Scientist: How does a nanobody grip a mostly helical patch of small, greasy and uncharged polar residues, with no charged side chain to pair with? That is the problem on Arabidopsis thaliana non-specific lipid-transfer protein 1.

The target sequence is: ALSCGSVNSNLAACIGYVLQGGVIPPACCSGVKNLNSIAKTTPDRQQACNCIQGAARALGSGLNAGRAAGIPKACGVNIPYKISTSTNCKTVR

The starting nanobody, numbered sequentially along its chain, is: QLQLVESGGGLVQAGGSMRLSCAASRNTYGSLVGWHRQAPGKQRELVAKIYREIELYADSVKGRFTISRDNTKNTVYLQMNSLKVEDTAVYYCAAYSFRESRMYWGQGTQVTVSS

Modelled complex:
């Protein structure tokens, strides 16, 4: 089962981008791709969603939601749901 | 467990400076560390936060306060310059551990700015 430690470790390099903008680090894209590859089941993807929402809440108003939502496309990863604190993770397939 | 202990608060005249310290019981480099404050009768508000080398500030303190860290001492600092009476509050250190998905709080330190 996915742990939030593992999810957050894969996404750690993205945090600077979602807070300050600029160029998405290659390590951020590598982490997103790796997370996508290891989140193989619906429960895994729902767990990743929960972990990401927890991290987003901790980052608070400094988080730019538009930048966060744009990361999958910019990194060439197809994720069929939006990353937001309002997403119902139970609806993630 | 992560423990956070604030120090450095006290009484200071308006226009003065003060530095707060938040000593952590272990390394917080991979954590989101911040300072919050709560004035009497008001809700607690974010003042500043630091993640690795990234610093973020509330609009009310930009240009006057600086957050910094010393990883060799596991300590995060808040340098407060050009202090105003409105800065009077209890200041709390907080850290969010991404690995543990947990928030930790210190006990708070009183800052009083007199006119």
């Amino acid at each position: 089962a996915l742990s939030c430690g593992s999810v957050n470790s894969n996404l750690a390099a993205c945090i600077g981008y979602v807070l300050q903008g600029g160029v998405i680090p290659p390590a951020c894209c590598s982490g997103v791709k790796n997370l996508n590859s290891i989140a193989k089941t619906t429960p895994d993807r729902q767990q990743a969603c929960n972990c990401i929402q927890g991290a987003a809440r901790a980052l608070g108003s400094g988080l730019n939601a538009g930048r966060a939502a744009g990361i999958p496309k910019a990194c060439g990863v197809n994720i069929p749901y939006k990353i937001s604190t309002s997403t119902n993770c139970k609806t993630v397939r | 467990q992560l423990q956070l202990v604030e120090s450095g608060g006290g009484l200071v005249q308006a226009g003065g400076s003060m530095r707060l310290s938040c000593a952590a019981s272990r390394n917080t480099y991979g954590s989101l560390v911040g300072w919050h404050r709560q004035a009497p009768g008001k809700q607690r508000e974010l003042v500043a936060k630091i993640y690795r080398e990234i610093e973020l500030y509330a609009d009310s303190v930009k240009g006057r306060f600086t957050i910094s860290r010393d990883n060799t001492k596991n300590t995060v600092y808040l340098q407060m310059n050009s202090l105003k009476v409105e800065d009077t509050a209890v200041y709390y250190c907080a850290a969010y551990s991404f690995r543990e998905s947990r928030m930790y709080w210190g006990q708070g330190t009183q800052v009083t700015v007199s006119s």

Colleague: Every structure and outcome here is computed, by comparing predicted interfaces, rather than measured. The binder starts with CDR1 against target Leu59, CDR2 along the target helix from Ile15 to Gln20, and CDR3 reaching from target Asn8 to Leu59.

Scientist: The first candidate changes binder Met103, in CDR3 and without steady target contact, to Trp. Is it expected to bind less well than the start?

Colleague: No, better binding is predicted, and this becomes the running best. Trp103 rests on target Ala58, its broad ring probably covering surface that methionine leaves exposed.

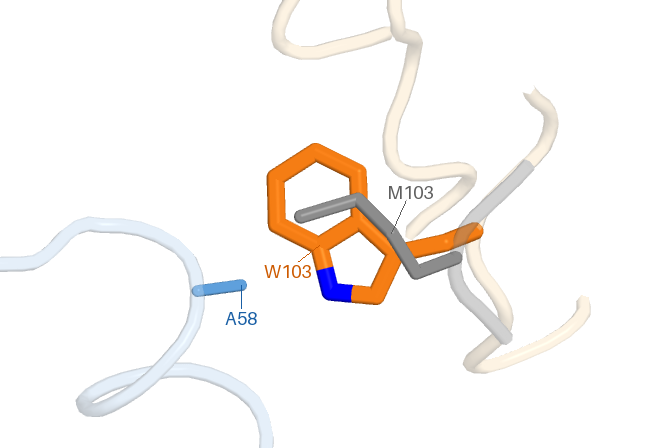
Met103 to Trp beside target Ala58, with the old side chain gray, the new orange and target residues blue. These views use one predicted model apiece and draw its polar contacts as dashes; the text follows the consensus of the predictions, so the two can differ.

Scientist: In CDR2, Lys49 hydrogen-bonds to target Leu59's backbone, and Ile54 touches target Gly16, Leu19 and Gln20. Is predicted binding worse or better with Lys49 to Trp and Ile54 to Gln?

Colleague: Far worse, in the prediction. No reliable complex emerges, so contacts cannot apportion blame.

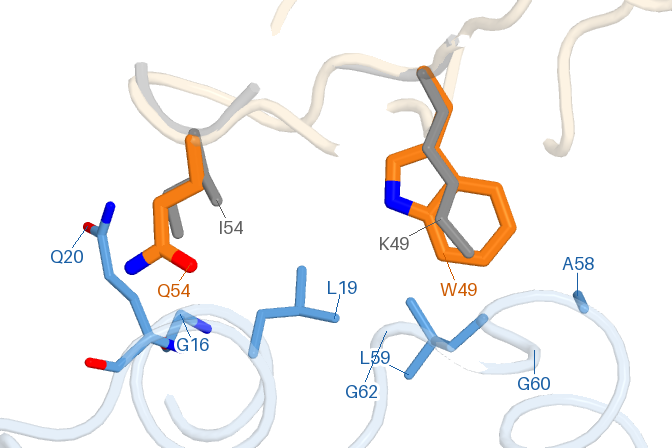
Lys49 to Trp and Ile54 to Gln, overlaid on the earlier pose near target Leu19, Gln20 and Leu59.

Scientist: In CDR3, Phe98 nestles among target Asn8, Ile15, Ala55 and Leu59, with a backbone hydrogen bond to Asn8, while Arg99 grazes target Gly5. Is Phe98 to Met with Arg99 to Gly an upgrade or a downgrade?

Colleague: A large predicted downgrade. Met98 retains only Asn8. A new backbone bond from Gly99 to target Gly5 and extra packing elsewhere apparently cannot compensate.

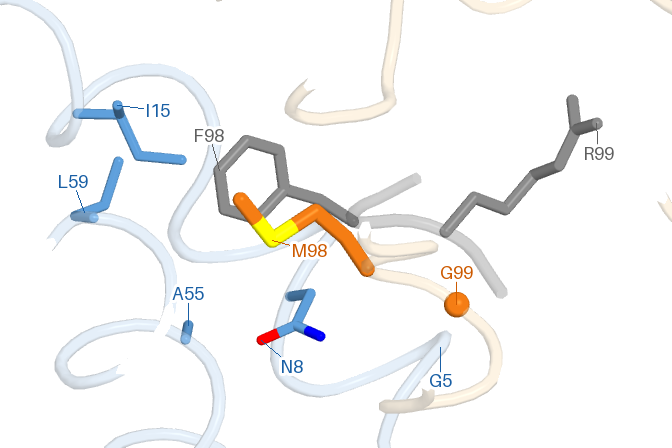
Phe98 to Met and Arg99 to Gly, near target Gly5, Asn8 and Ile15.

Scientist: Is weaker binding predicted for Phe98 to Tyr, among those same four neighbours?

Colleague: Yes, much weaker binding is predicted. Tyrosine keeps every partner, so contacts don't explain it. Burying its hydroxyl may be costly.

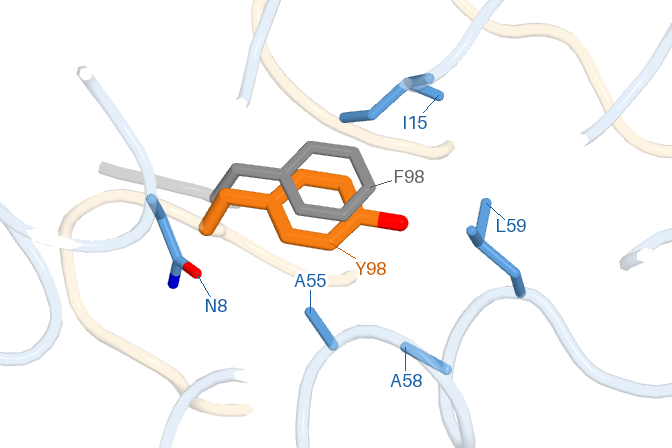
Phe98 to Tyr among target Asn8, Ile15, Ala55 and Leu59.

Scientist: Is modelled binding worse or better with Lys49 to Arg and Phe98 to Val, replacing the donor to target Leu59 and that ring?

Colleague: Far worse, by prediction. Arg49 keeps the hydrogen bond, but Val98 loses target Ala55, Leu59 and the bond to Asn8. Valine is probably too short.

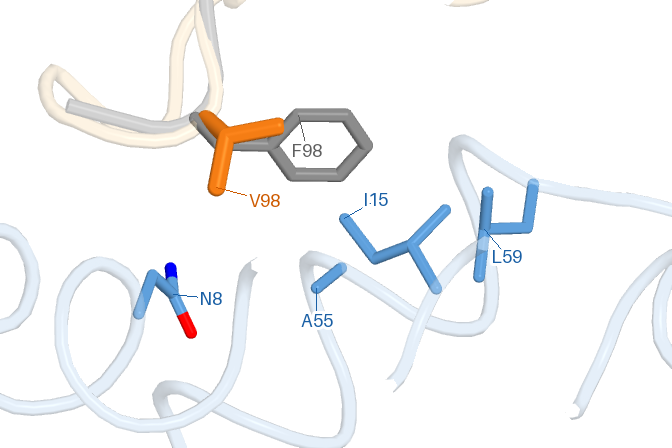
Phe98 to Val among target Asn8, Ile15, Ala55 and Leu59.

Scientist: Ile54 covers target Gly16, Leu19 and Gln20, and CDR3's Tyr96 meets target Ala58. Is Ile54 to Arg with Tyr96 to Phe an upgrade or a downgrade?

Colleague: A predicted downgrade. Phe96 keeps its contact. Arg54 hydrogen-bonds to target Gln20 but leaves Leu19, perhaps a poor exchange for hydrophobic packing.

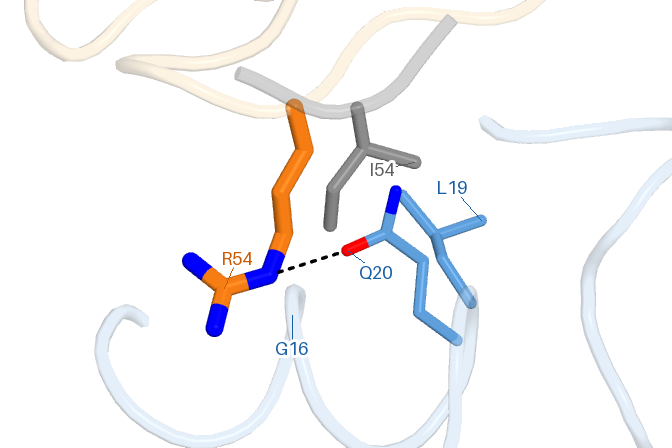
Ile54 to Arg beside target Gly16, Leu19 and Gln20.

Scientist: CDR2's Leu56 only brushes target Leu19 and Gly62. Is a candidate with Leu56 to His, again with Tyr96 to Phe, expected to bind less well than the running best?

Colleague: No, better binding is expected, and both edits carry forward. Phe96 stays on target Ala58, while His56 lies against target Ser61 and Gly62 and hydrogen-bonds to Ser61. A polar ring plausibly suits that loop, though neither edit is isolated.

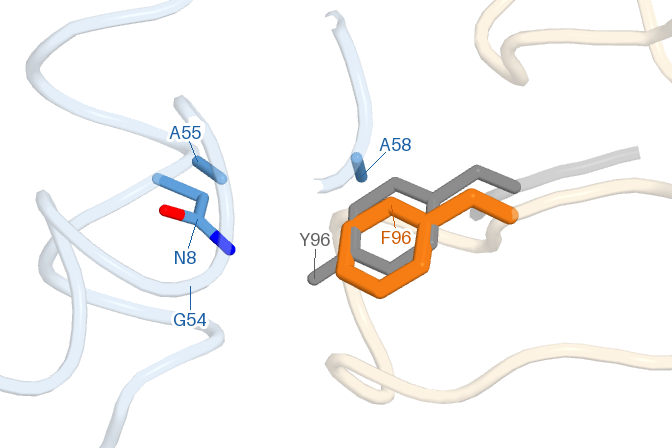
Tyr96 to Phe near target Ala55 and Ala58.

Scientist: CDR3's Ser101 skims target Cys4 and Asn8. Is computed binding worse or better with Ser101 to Asp?

Colleague: Neither; predicted binding is about the same, so serine stays. Asp101 settles against target Cys4, seemingly adding little.

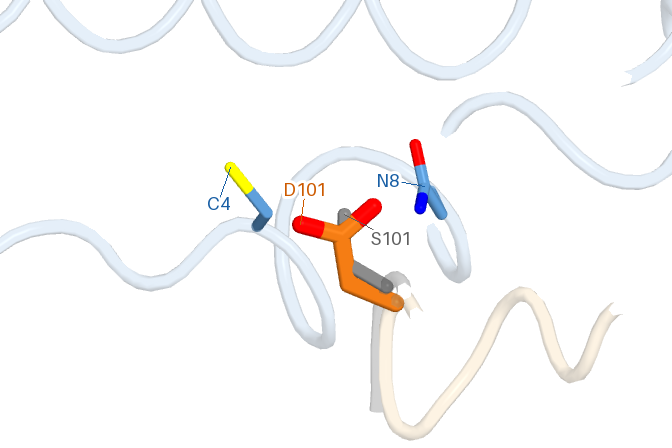
Ser101 to Asp beside target Cys4 and Asn8.

Scientist: Is Ile54 to Leu, over target Gly16, Leu19 and Gln20, an upgrade or a downgrade?

Colleague: A modelled downgrade. Leucine loses target Gly16. Both side chains are greasy, so their branching probably matters.

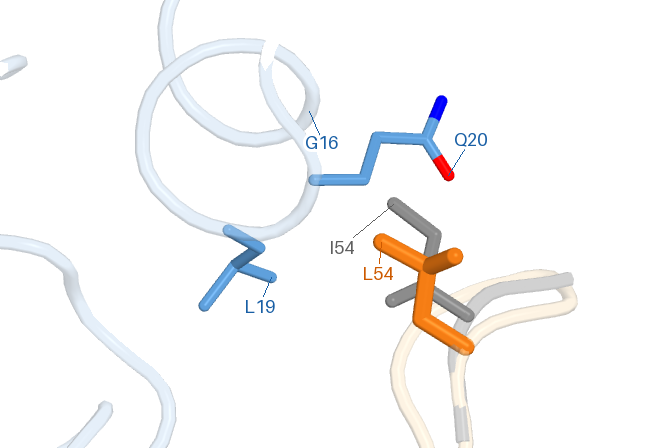
Ile54 to Leu beside target Gly16, Leu19 and Gln20.

Scientist: CDR1's Leu32 touches target Leu59. Is weaker binding expected from Leu32 to Tyr with Ser101 to Asp?

Colleague: Yes, weaker binding is predicted, although Tyr32 adds target Leu19 and Ala58, and Asp101 meets target Cys4. Aspartate alone changes little, so the bulkier tyrosine probably fits poorly.

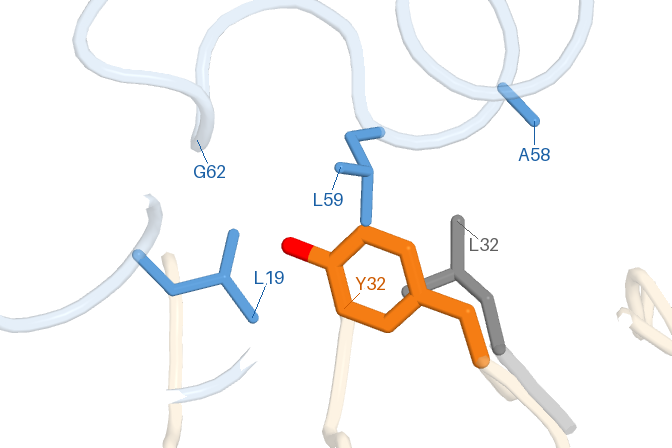
Leu32 to Tyr near target Leu19, Ala58 and Leu59.

Scientist: CDR2's Arg52 has no lasting target contact. Is Arg52 to Lys with Ser101 to Asp an upgrade or a downgrade?

Colleague: A predicted upgrade, and both join the running best. Asp101 again meets target Cys4, while Lys52 finds no steady partner. Lysine seems to help, alone or together with aspartate, but contacts don't show how.

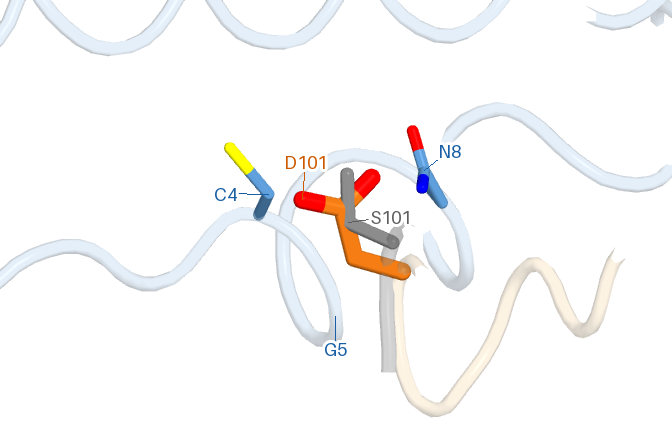
Ser101 to Asp near target Cys4, Gly5 and Asn8.

Scientist: Phe98 still bridges target Asn8, Ile15, Ala55 and Leu59. Is Phe98 to Met alone an upgrade or a downgrade?

Colleague: A steep predicted downgrade. Methionine keeps the backbone bond but packs against only target Ile15 and Leu59. A flexible chain presumably fills this space less well than a ring.

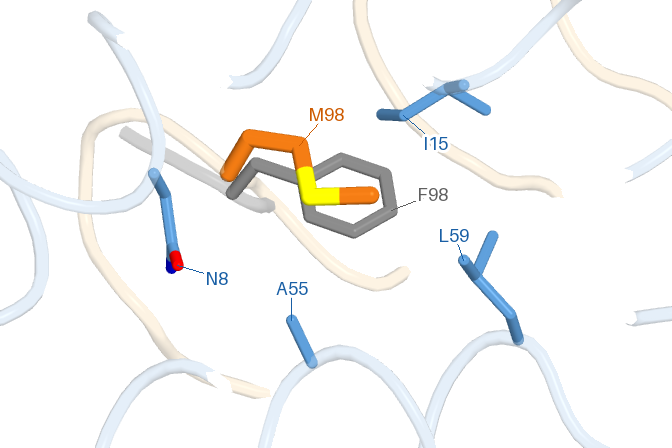
Phe98 to Met among target Asn8, Ile15, Ala55 and Leu59.

Scientist: CDR2's Tyr51 leans on target Ile15 and Leu19. Is a candidate with Tyr51 to Val and Phe98 to Asn predicted to bind less well?

Colleague: Yes, far weaker binding is expected, with no dependable pose. Removing both rings may leave the hydrophobic patch uncovered.

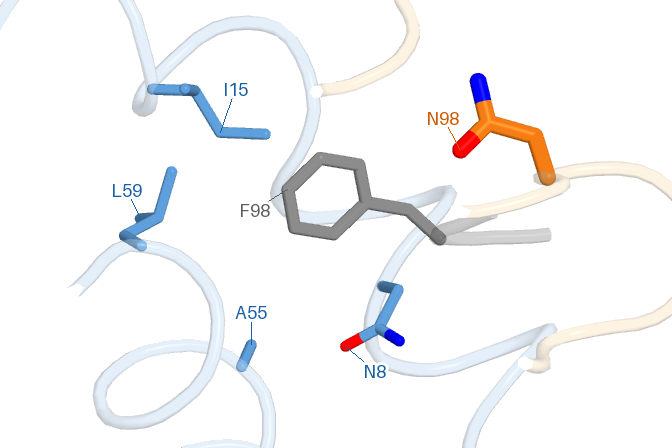
Phe98 to Asn, overlaid on the earlier pose among target Asn8, Ile15, Ala55 and Leu59.

Scientist: Is modelled binding worse or better with Tyr51 to Arg and Phe96 to Arg, replacing rings on target Ile15, Leu19 and Ala58?

Colleague: Far worse in the prediction, which cannot place the binder confidently. Charges probably suit these nonpolar partners badly.

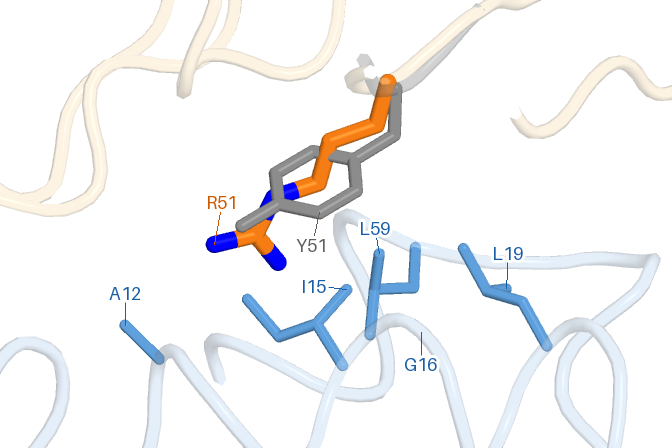
Tyr51 to Arg, overlaid on the earlier pose near target Ile15 and Leu19.

Scientist: Leu32 sits on target Leu59, and Asp101 on target Cys4. Is Leu32 to Asp with Asp101 to Ile an upgrade or a downgrade?

Colleague: A large computed downgrade, with the pose uncertain. A carboxylate against leucine could be costly, but either edit may be responsible.

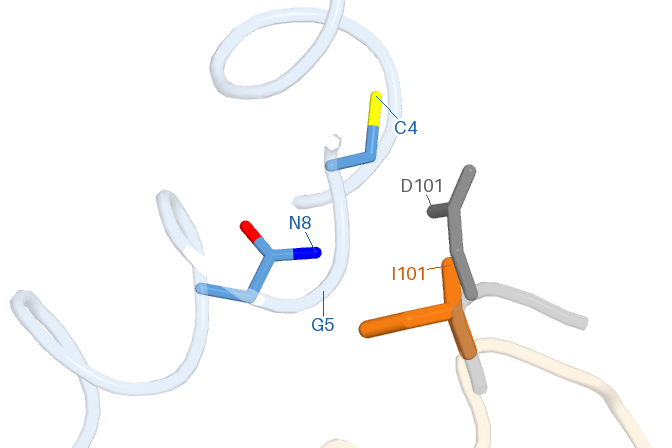
Asp101 to Ile near target Cys4, Gly5 and Asn8.

Scientist: Arg99 grazes target Gly5 and Ser9. Is weaker binding expected from Arg99 to His?

Colleague: No, comparable binding is predicted, and arginine stays. Histidine touches the same pair as lightly, suggesting this side chain contributes little.

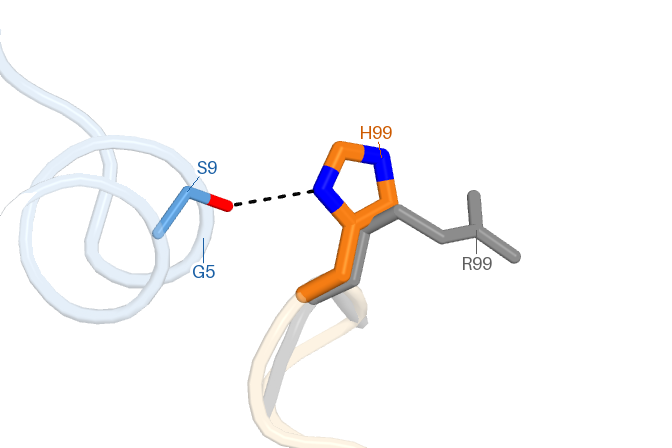
Arg99 to His beside target Gly5 and Ser9.

Scientist: Is computed binding worse or better with Asp101 to Lys, at the contact with target Cys4?

Colleague: Predicted binding is far worse, without a trustworthy pose. Since serine is tolerated earlier, lysine's length or positive charge is the likely trouble.

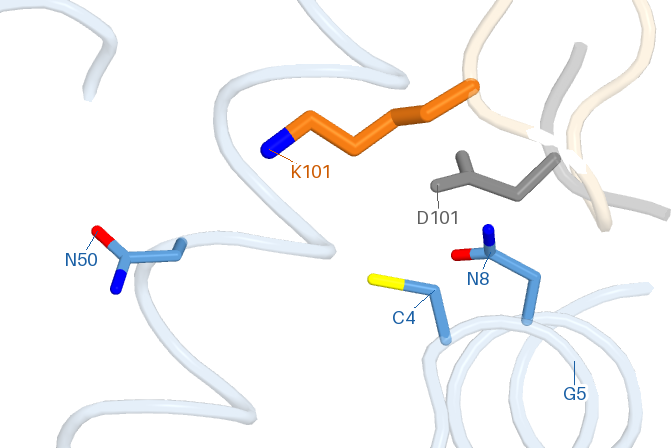
Asp101 to Lys near target Cys4, Gly5, Asn8 and Asn50.

Scientist: Ile54 still covers target Gly16, Leu19 and Gln20. On this running best, is Ile54 to Leu an upgrade or a downgrade?

Colleague: Again a predicted downgrade. Leucine keeps all three partners here, so subtler fit, rather than losing Gly16, may explain both results.

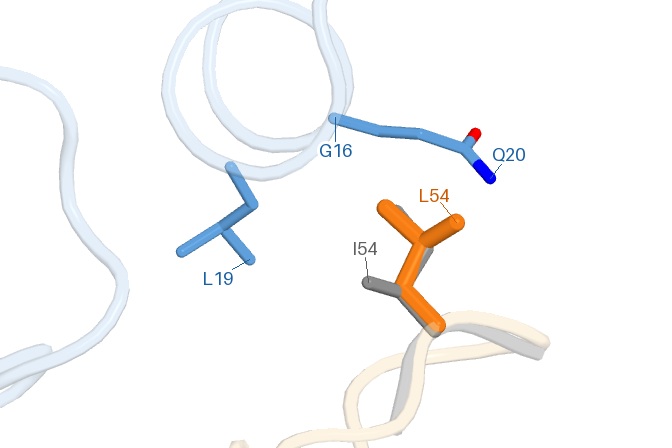
Ile54 to Leu against target Gly16, Leu19 and Gln20.

Scientist: Lys49 now bonds to the backbone of target Leu59 and Ser61, and Phe98 holds its four partners. Is a candidate with Lys49 to Leu and Phe98 to Leu expected to bind less well?

Colleague: Yes, weaker binding is predicted. Leu49 trades its bonds for packing against target Leu19 and Leu59, Leu98 loses target Ala55 and Leu59, and Tyr51 leaves target Leu19. New hydrogen bonds from binder Glu55 and His56 to target Gln20 and Gly62, respectively, may soften the loss.

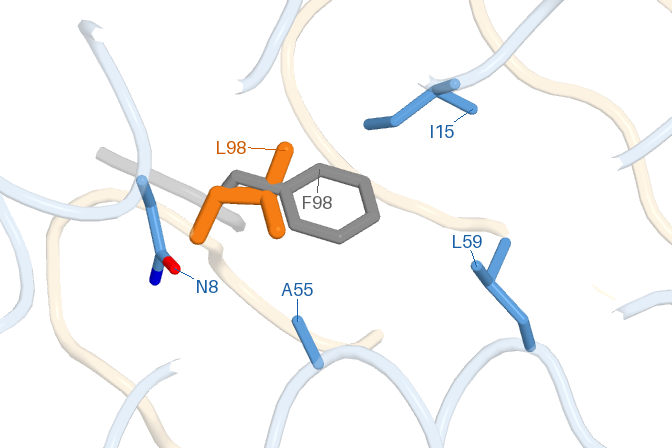
Phe98 to Leu among target Asn8, Ile15, Ala55 and Leu59.

Scientist: Which candidate is best overall?

Colleague: The one carrying Arg52 to Lys, Leu56 to His, Tyr96 to Phe, Ser101 to Asp and Met103 to Trp. It is predicted to bind far better than the start, with a confidently modelled interface.

Its sequence is: QLQLVESGGGLVQAGGSMRLSCAASRNTYGSLVGWHRQAPGKQRELVAKIYKEIEHYADSVKGRFTISRDNTKNTVYLQMNSLKVEDTAVYYCAAFSFREDRWYWGQGTQVTVSS

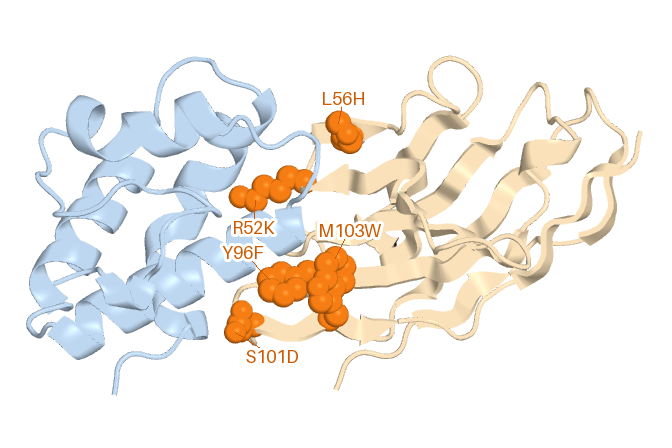
The final complex, target pale blue and binder pale orange, with side chains that differ from the start as orange spheres.

Scientist: What does this target want from a binder?

Colleague: The predictions favor a closely fitted hydrophobic centre: Phe98 among target Asn8, Ile15, Ala55 and Leu59, Ile54 rather than leucine along the helix, and Trp103 on target Ala58. Binder Leu32, Tyr51 and Phe96 complete the packing, while Lys49 and His56 hydrogen-bond around target Leu59 and Ser61, though these five are judged only through paired edits. The predictions also favor a small polar residue at binder position 101, with Asp there paired with Lys52. They argue against lysine at 101, charges on the greasy patch, and replacing Phe98, even with tyrosine.